Fitting a nanobody to an Allobaculum PTS subunit IIA

This site on the Allobaculum PTS sugar transporter subunit IIA mixes two kinds of chemistry. Valine, methionine and tyrosine side chains offer surface to bury, while nearby histidines, serines and exposed backbone groups need hydrogen-bond partners once water is displaced. A binder has to cover the first kind without stranding the second.

Target sequence: MKPNFKRKERRTPDRRLYAPVSGRTIPLNLVSDPVYAARMYGEGIALEPAEDLICAPSAGTLCLISSSCHAFGLETEAGEKVYVHVGFGTSELRGKGFEVLASEGSKVKCGQPILRLDRKFFEMRGTDLTTLMVIPASRIGDYKIMESDSAQAGKTPLMERKA

Starting nanobody: QVQLQESGGGVVGPGGSLRLACAFSGRSISGFLMAWFRQTPGEERDFVAAINGDGSRISYGDFVEGRFTITRDNAKNTVNLQMNFLKPEDTADYYCAAGPEEEIVSDLYYWGQGTQVTVSS

Predicted structure:
């Protein structure tokens, strides 16, 4: 009699992108940086941070942490590259105000903390901490955008690719 | 080191045309997103136009209303802004700006000195 094998079921990757930070969402076209607002870096959404942790918006591989610690890139399990950019003008601070909580190249889970903000440092400087999540390979209309007044990092879905 | 130099500004009557040029030096322009901004005294900079490295994405500020065209010539390391049907409210200093495209997370780091455009009757 031939052996009977039970095939291991393969999980379908979650294709949704979740809030990278807790806070109120801002439509991308309304952010103060006109190049992001013009979708020159792809489709996306922004948030006003209400908390100090910036988290992975999906499970995947953390493919880039910027040298100024203000941004990171993630390749999702579905194969999309997603970038999270914290604040405007923050690249010039050379990492001040940021704590890196994950290693470039590591696998991460959705909602895993990647950066921590020293909010007092940024408040003292008057820094705009509007946080952007963008998908450079996307075009306008590729994603369903799910706005929220009170998104929760790693839990509130904000973007889902349309079929 | 990257440097940007604008030229082509001047005085023109309403309905006139000007062609601004931005000379990019220090590196190949082909790896950069290029943009034009304008500023009137006492106001914040307004977004005029942007073009990505291979020219596949172009965007304009709302006030442009189809009157301006941004182009790039990567072989000549230049970006241009053709401005037609100029109005008095287009009077401003016009700035060229650039950001490295390979590092999508970078801000626009490089700015030119500006060129004055004056539209008067």
């Amino acid at each position: 009699m031939k052996p009977n094998f039970k095939r291991k079921e393969r999980r379908t990757p979650d294709r949704r992108l979740y809030a990278p930070v807790s806070g109120r969402t801002i439509p991308l076209n309304l952010v103060s940086d006109p190049v992001y607002a013009a979708r020159m870096y792809g489709e996306g959404i922004a948030l006003e941070p209400a908390e100090d942790l910036i988290c992975a918006p999906s499970a995947g591989t953390l493919c880039l942490i910027s040298s100024s610690c203000h941004a990171f890139g993630l390749e999702t399990e579905a194969g999309e590259k997603v970038y999270v950019h914290v604040g405007f003008g923050t690249s010039e601070l050379r990492g001040k105000g940021f704590e890196v909580l994950a290693s470039e190249g590591s696998k991460v889970k959705c909602g895993q903390p990647i950066l921590r903000l020293d909010r007092k440092f940024f408040e003292m400087r008057g820094t705009d901490l509007t946080t952007l999540m963008v998908i450079p390979a996307s075009r306008i209309g590729d994603y369903k955008i799910m706005e929220s007044d009170s998104a929760q990092a790693g839990k509130t879905p904000l973007m889902e690719r349309k079929a | 080191q990257v440097q940007l130099q604008e030229s082509g500004g001047g005085v023109v009557g309403p309905g006139g045309s000007l062609r601004l040029a931005c000379a990019f030096s220090g590196r190949s322009i082909s790896g950069f997103l290029m943009a034009w901004f304008r500023q009137t005294p006492g106001e914040e900079r307004d977004f005029v136009a942007a073009i990505n490295g291979d020219g596949s994405r172009i965007s304009y500020g709302d006030f442009v209303e189809g009157r301006f065209t941004i182009t790039r010539d990567n072989a000549k390391n230049t970006v241009n802004l053709q401005m037609n049907f100029l109005k008095p409210e287009d009077t401003a200093d016009y700035y060229c700006a650039a950001g490295p495209e390979e590092e999508i997370v970078s801000d626009l780091y490089y700015w030119g000195q500006g060129t004055q455009v004056t539209v008067s009757s």

All structures and binding outcomes here are predictions from modeling, not measurements. Each step mutates the template, meaning the best design so far. Residues are numbered sequentially along each chain, not by an antibody scheme, and belong to the binder unless marked as the target's.

Step 1. E101T, E102S and E103I replace three CDR3 glutamates that make no lasting target contact. Engineered into the starting design, they tighten predicted binding, and this variant becomes the template. I103 lies against target Y36, Y41, Y83 and H85, while T101 and S102 graze target Y41. Added burial or reduced charge may help, but the mutations cannot be judged separately.

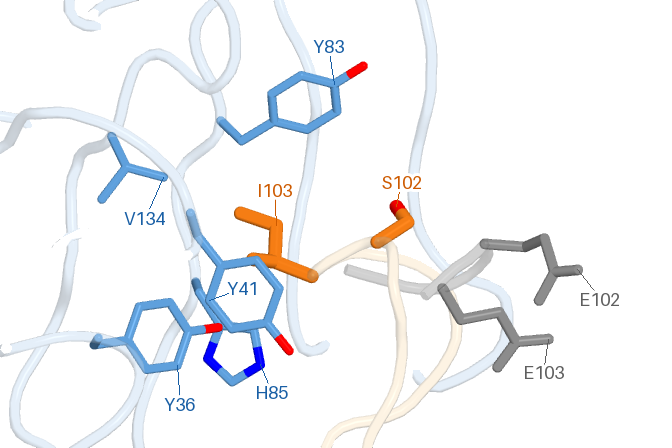
E103I and E102S near target Y36, Y41, Y83 and H85, with the old binder laid onto the new pose, old side chains gray, new ones orange and target residues blue. Dashes in these pictures mark polar contacts in a single prediction; some don't hold up in repeat predictions, and the text doesn't count them.

Step 2. I104P changes a CDR3 residue resting on target L64, S66, A71, F72 and Y83. The variant is predicted to perform worse than the template. P104 meets target Y41, Y83, V134 and P136 and hydrogen-bonds through its backbone to target Y36, but I103 leaves target Y36 and Y41. In this version of the loop, proline may displace its neighbor.

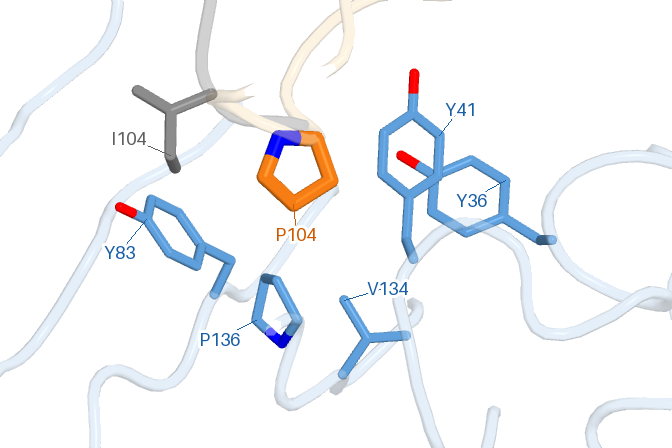
I104P near target Y36, Y41, Y83 and P136, with the old binder overlaid on the new pose.

Step 3. D107N alters a CDR3 aspartate that touches target H85 and hydrogen-bonds to target S91 and the target G89 backbone. Its effect on modeled binding is to reduce it. N107 only brushes target S91 and E92, and L108 and Y109 lose contacts too. In this pose, a charged carboxylate probably accepts those hydrogen bonds better than an amide.

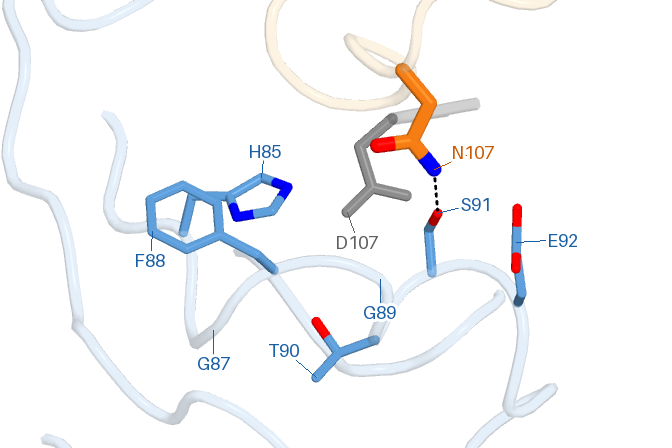
D107N beside target H85, G89, S91 and E92.

Step 4. L33I, R57V and D107S span all three CDRs. L33 covers target V35, M40 and Y41; R57 touches target M40 and bonds to the backbone of target P136 and S138; D107 holds target G89 and S91. Together, the mutations loosen predicted binding. I33 keeps its partners, but V57 retains only target M40 and S107 disengages, so lost hydrogen bonds are the likely cost.

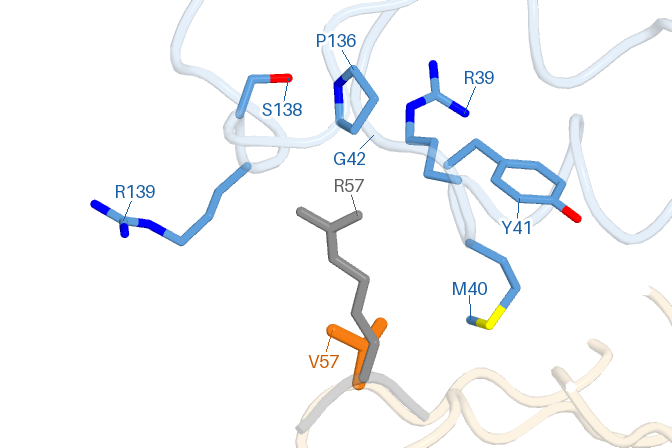
R57V beside target M40, P136 and S138.

Step 5. L108V shortens a CDR3 side chain lying against target E92. In the model, the variant performs on par with the template, which is retained. Valine reaches the same residue, suggesting that leucine's extra length adds little.

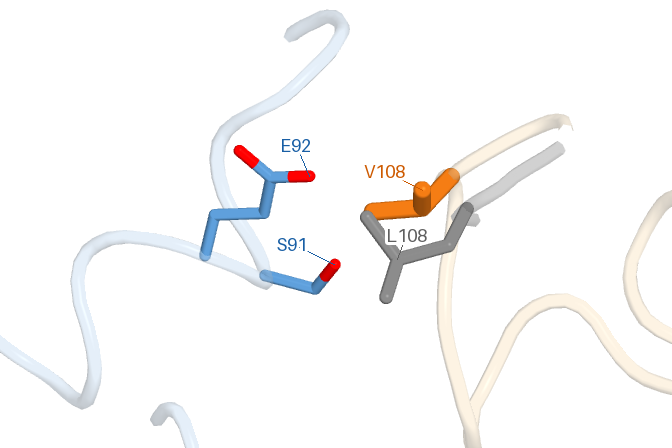
L108V beside target S91 and E92.

Step 6. G99L, T101E and I103E change CDR3, where G99 has no stable contact, T101 grazes target Y41, and I103 meets target Y36, Y41, Y83 and H85. Their effect on predicted binding is to improve it, giving a new template. L99 settles on target V35, the restored glutamates make no lasting contact, and I104 shifts onto target Y41 and P136. Leucine packing and loop rearrangement may together outweigh the lost isoleucine contacts.

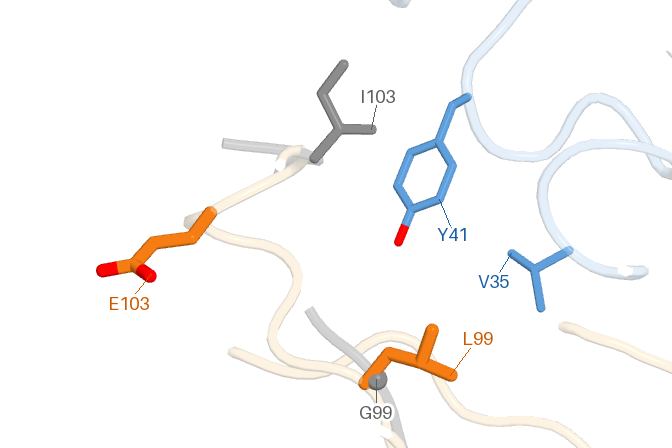
I103E and G99L with target V35 and Y41, the old binder overlaid on the new pose.

Step 7. R57K, L99H and I104F come together. R57 bonds to the backbone of target M40, P136 and S138, L99 touches target V35, and I104 lies on target Y41, Y83 and P136. Built into the template, they greatly loosen predicted binding. K57 loses the bond to target M40, H99 trades target V35 for Y41, and F104 keeps its partners. Lysine's more limited hydrogen bonding or histidine's polarity could be responsible.

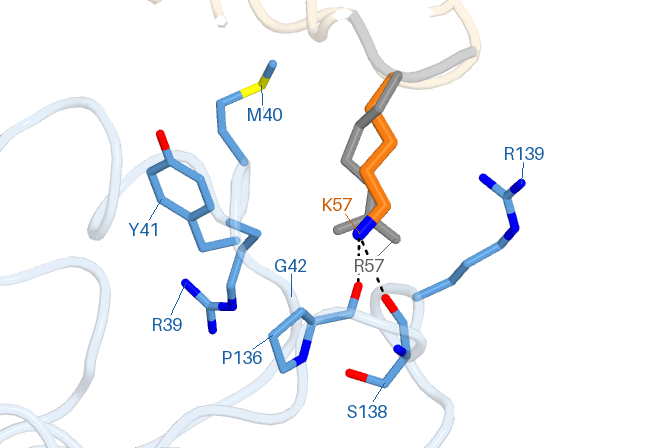
R57K beside target M40, P136, S138 and R139.

Step 8. A50E, I104L and D107G alter the CDR2 contact with target M40, the packing on target Y41, Y83 and P136, and the bonds to target G89, T90 and S91, respectively. The variant is predicted to perform on par with the template and is not adopted. E50 and L104 keep their packing partners, G107 bonds through its backbone to target Y41, and the pose shifts. New framework contacts from A35 and F37 may offset the missing aspartate.

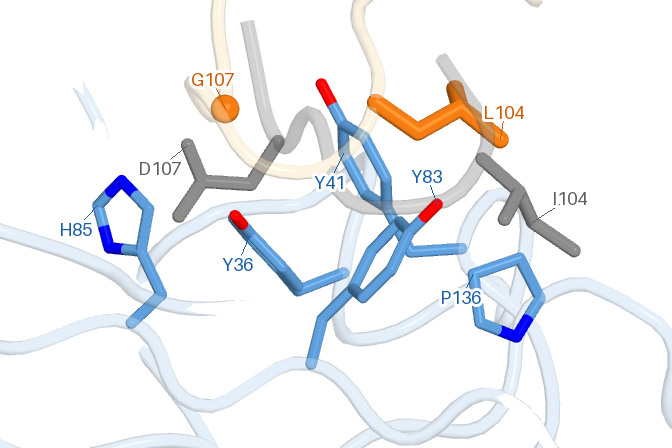
D107G and I104L near target Y41, Y83, H85 and P136, with the old binder overlaid on the new pose.

Step 9. L99F replaces the leucine on target V35 with an aromatic residue. What this does to modeled binding is reduce it sharply. F99 still reaches target V35, but Y109 no longer does. The ring may be too bulky for a patch that two side chains share.

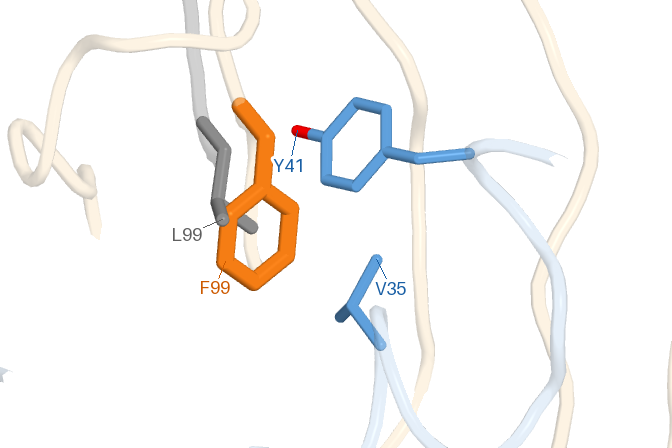
L99F beside target V35 and Y41.

Step 10. V105S changes a CDR3 valine that touches target A71 and Y83 and bonds through its backbone to target H70 and H85. The mutation preserves predicted binding, and the template stays. S105 keeps the bond to target H85, adds one to target Y36 and rests on target Y41, plausibly compensating for lost packing.

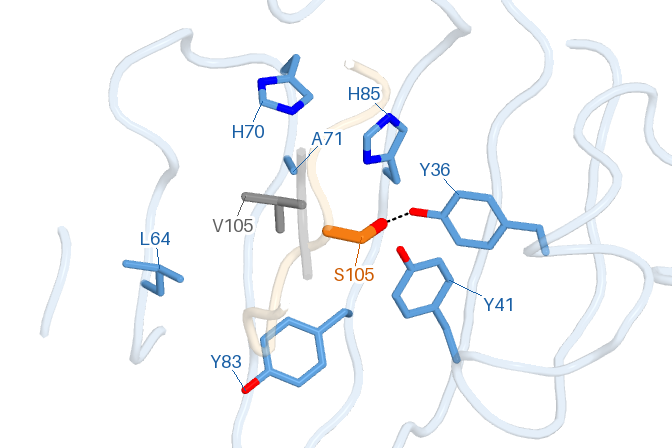
V105S among target Y36, Y41, H70, Y83 and H85.

Step 11. L33I, V105I and L108F vary three hydrophobic residues: L33 on target V35, M40 and Y41, V105 on target A71 and Y83, and L108 skimming target S91 and E92. The variant is expected to perform worse than the template. I33 keeps its contacts and F108 gains none, while I105 meets target Y36, Y83 and H85 without valine's backbone bonds. That loss may contribute.

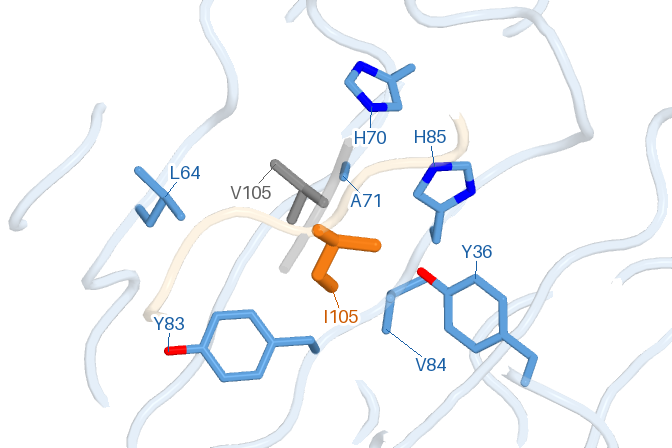
V105I among target Y36, H70, Y83 and H85.

Step 12. F32Y, V105I and Y109K change an unengaged CDR1 residue, the same valine, and a CDR3 tyrosine that bonds to target D33 and covers target V35. Their effect is a large reduction in predicted binding. Y32 stays unengaged, I105 contacts target L64, S66, A71 and Y83, and K109 scarcely reaches target D33. Losing the ring at 109 is a plausible cause, though it is not isolated.

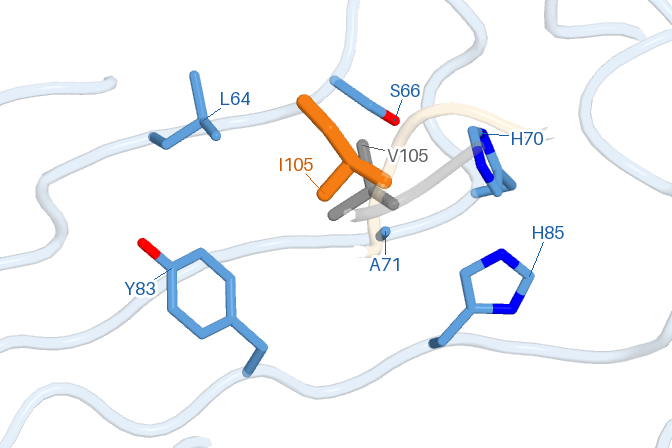
V105I among target L64, S66, A71 and Y83.

Step 13. R57F, I58W and S59I rewrite part of CDR2. All three old residues touch target M40, I58 only lightly; R57 bonds to the target backbone at M40, P136 and S138, and S59 does so at A38. In the template, these mutations greatly loosen modeled binding. F57 and I59 still cover target M40, while W58 points to no stable partner. Nonpolar side chains cannot replace the hydrogen bonds, which probably explains the drop.

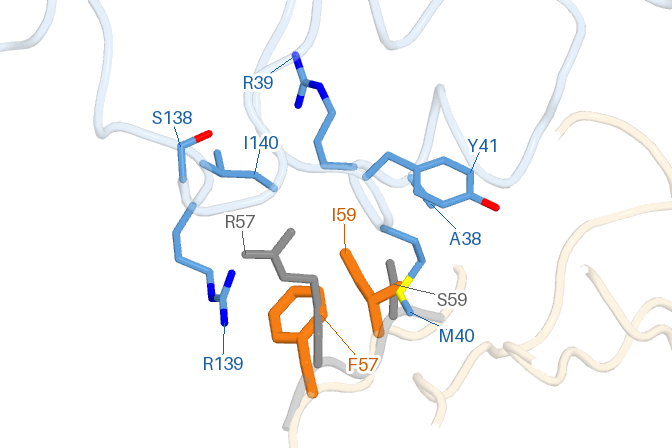
R57F and S59I beside target A38, M40 and S138.

Step 14. I58V, S59G and Y109R alter the light contact with target M40, the bond to target A38, and the tyrosine on target D33 and V35. The variant is predicted to perform worse than the template. R109 forms a salt bridge with target D33, while V58 and G59 only skim target M40. The ion pair apparently cannot repay the lost packing and serine bond.

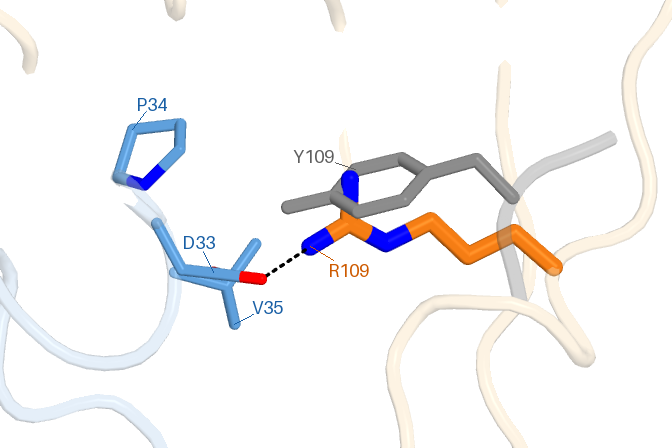
Y109R beside target D33, P34 and V35.

Step 15. L99F, V105Q and S106L enlarge the leucine on target V35, the valine on target A71 and Y83, and a serine grazing target H85. What they do to computed binding is reduce it steeply. L106 gains target Y36 and H85, but Q105 makes only glancing contacts and Y109 again leaves target V35. Given step 9, L99F could account for much of this.

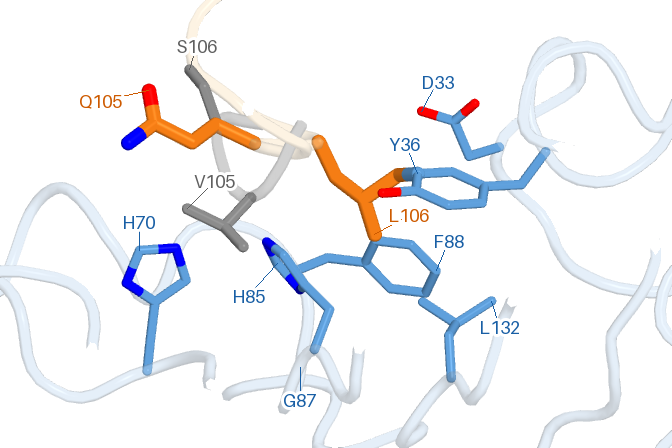
V105Q and S106L near target Y36, H70 and H85.

Step 16. S28T, I104P and D107P change an unengaged CDR1 serine, the isoleucine on target Y41, Y83 and P136, and the aspartate bonded to target G89, T90 and S91. Introduced together, they loosen predicted binding. P104 keeps isoleucine's partners, while T28 and P107 have no stable contact. Removing the aspartate's bonds is the likeliest cost.

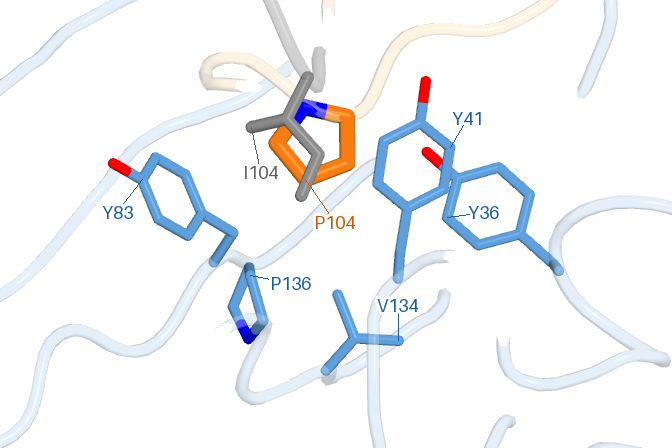
I104P among target Y36, Y41, Y83 and P136.

Step 17. I104P alone replaces that isoleucine, which also bonds through its backbone to target Y36. The variant is predicted to perform better than the template and takes its place. P104 keeps only target Y83, but V105 moves onto target Y36 and Y41, giving up its backbone bonds, and E103 reaches target S66. Unlike in step 2, the loop carries L99, E101 and E103, so proline may now favor a useful shape with no I103 to displace.

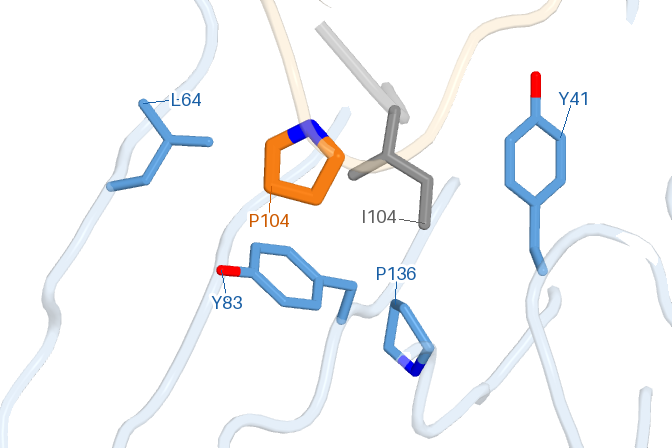
I104P among target Y41, L64, Y83 and P136.

Step 18. L99N puts an amide in place of a leucine that now only brushes target V35 and Y41. Its effect on predicted binding is to reduce it greatly, so leucine stays. N99 hydrogen-bonds to target Y41, while S106 loses its bond to that residue and S59 its bond to target A38. A polar group here may disrupt the surrounding network.

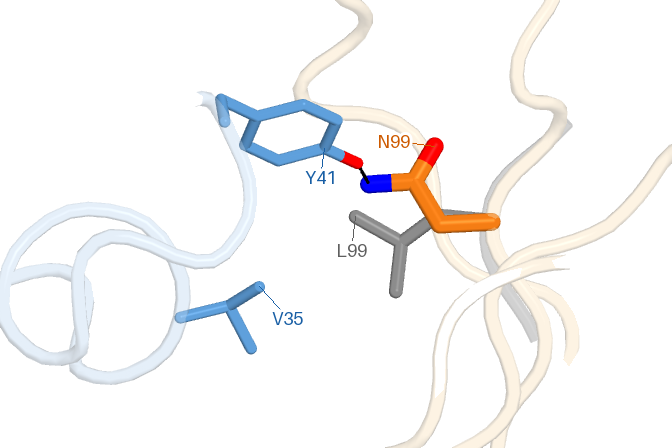
L99N beside target V35 and Y41.

The best design is the template from step 17. It differs from the start by G99L, E102S and I104P, and is predicted to bind far better, with a confidently modeled interface.

Final nanobody: QVQLQESGGGVVGPGGSLRLACAFSGRSISGFLMAWFRQTPGEERDFVAAINGDGSRISYGDFVEGRFTITRDNAKNTVNLQMNFLKPEDTADYYCAALPESEPVSDLYYWGQGTQVTVSS

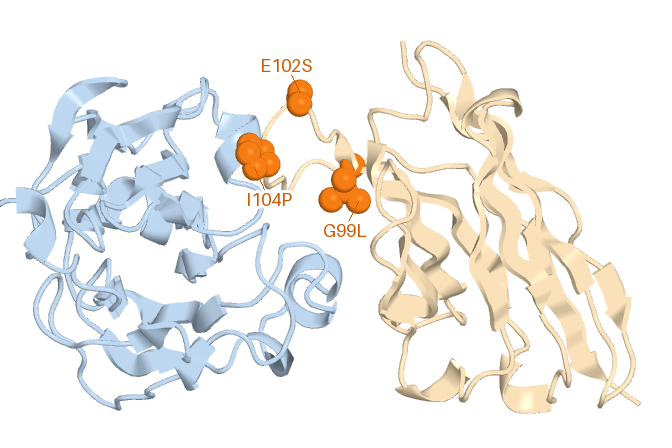
The final complex, with the target pale blue, the binder pale orange and side chains that differ from the start as orange spheres.

For this target, the predictions favor hydrophobic cover flanked by polar anchors. L33, A50 and framework F37 and F47 cover the patch formed by target P34, V35, A38, M40 and Y41. R57 and S59 donate hydrogen bonds to the target backbone, D107 engages target G89, T90 and S91, and Y109 combines a bond to target D33 with packing on target V35. Among these anchors, only D107 is tested by a single mutation.

Within CDR3, the predictions favor a medium aliphatic side chain at 99, where leucine far outperforms phenylalanine and asparagine. Proline suits 104, but only in the later loop context, while 105 tolerates serine and 108 valine. They disfavor aromatic or polar residues at 99, a positive charge in place of Y109, and removing the anchors' hydrogen bonds without compensating contacts.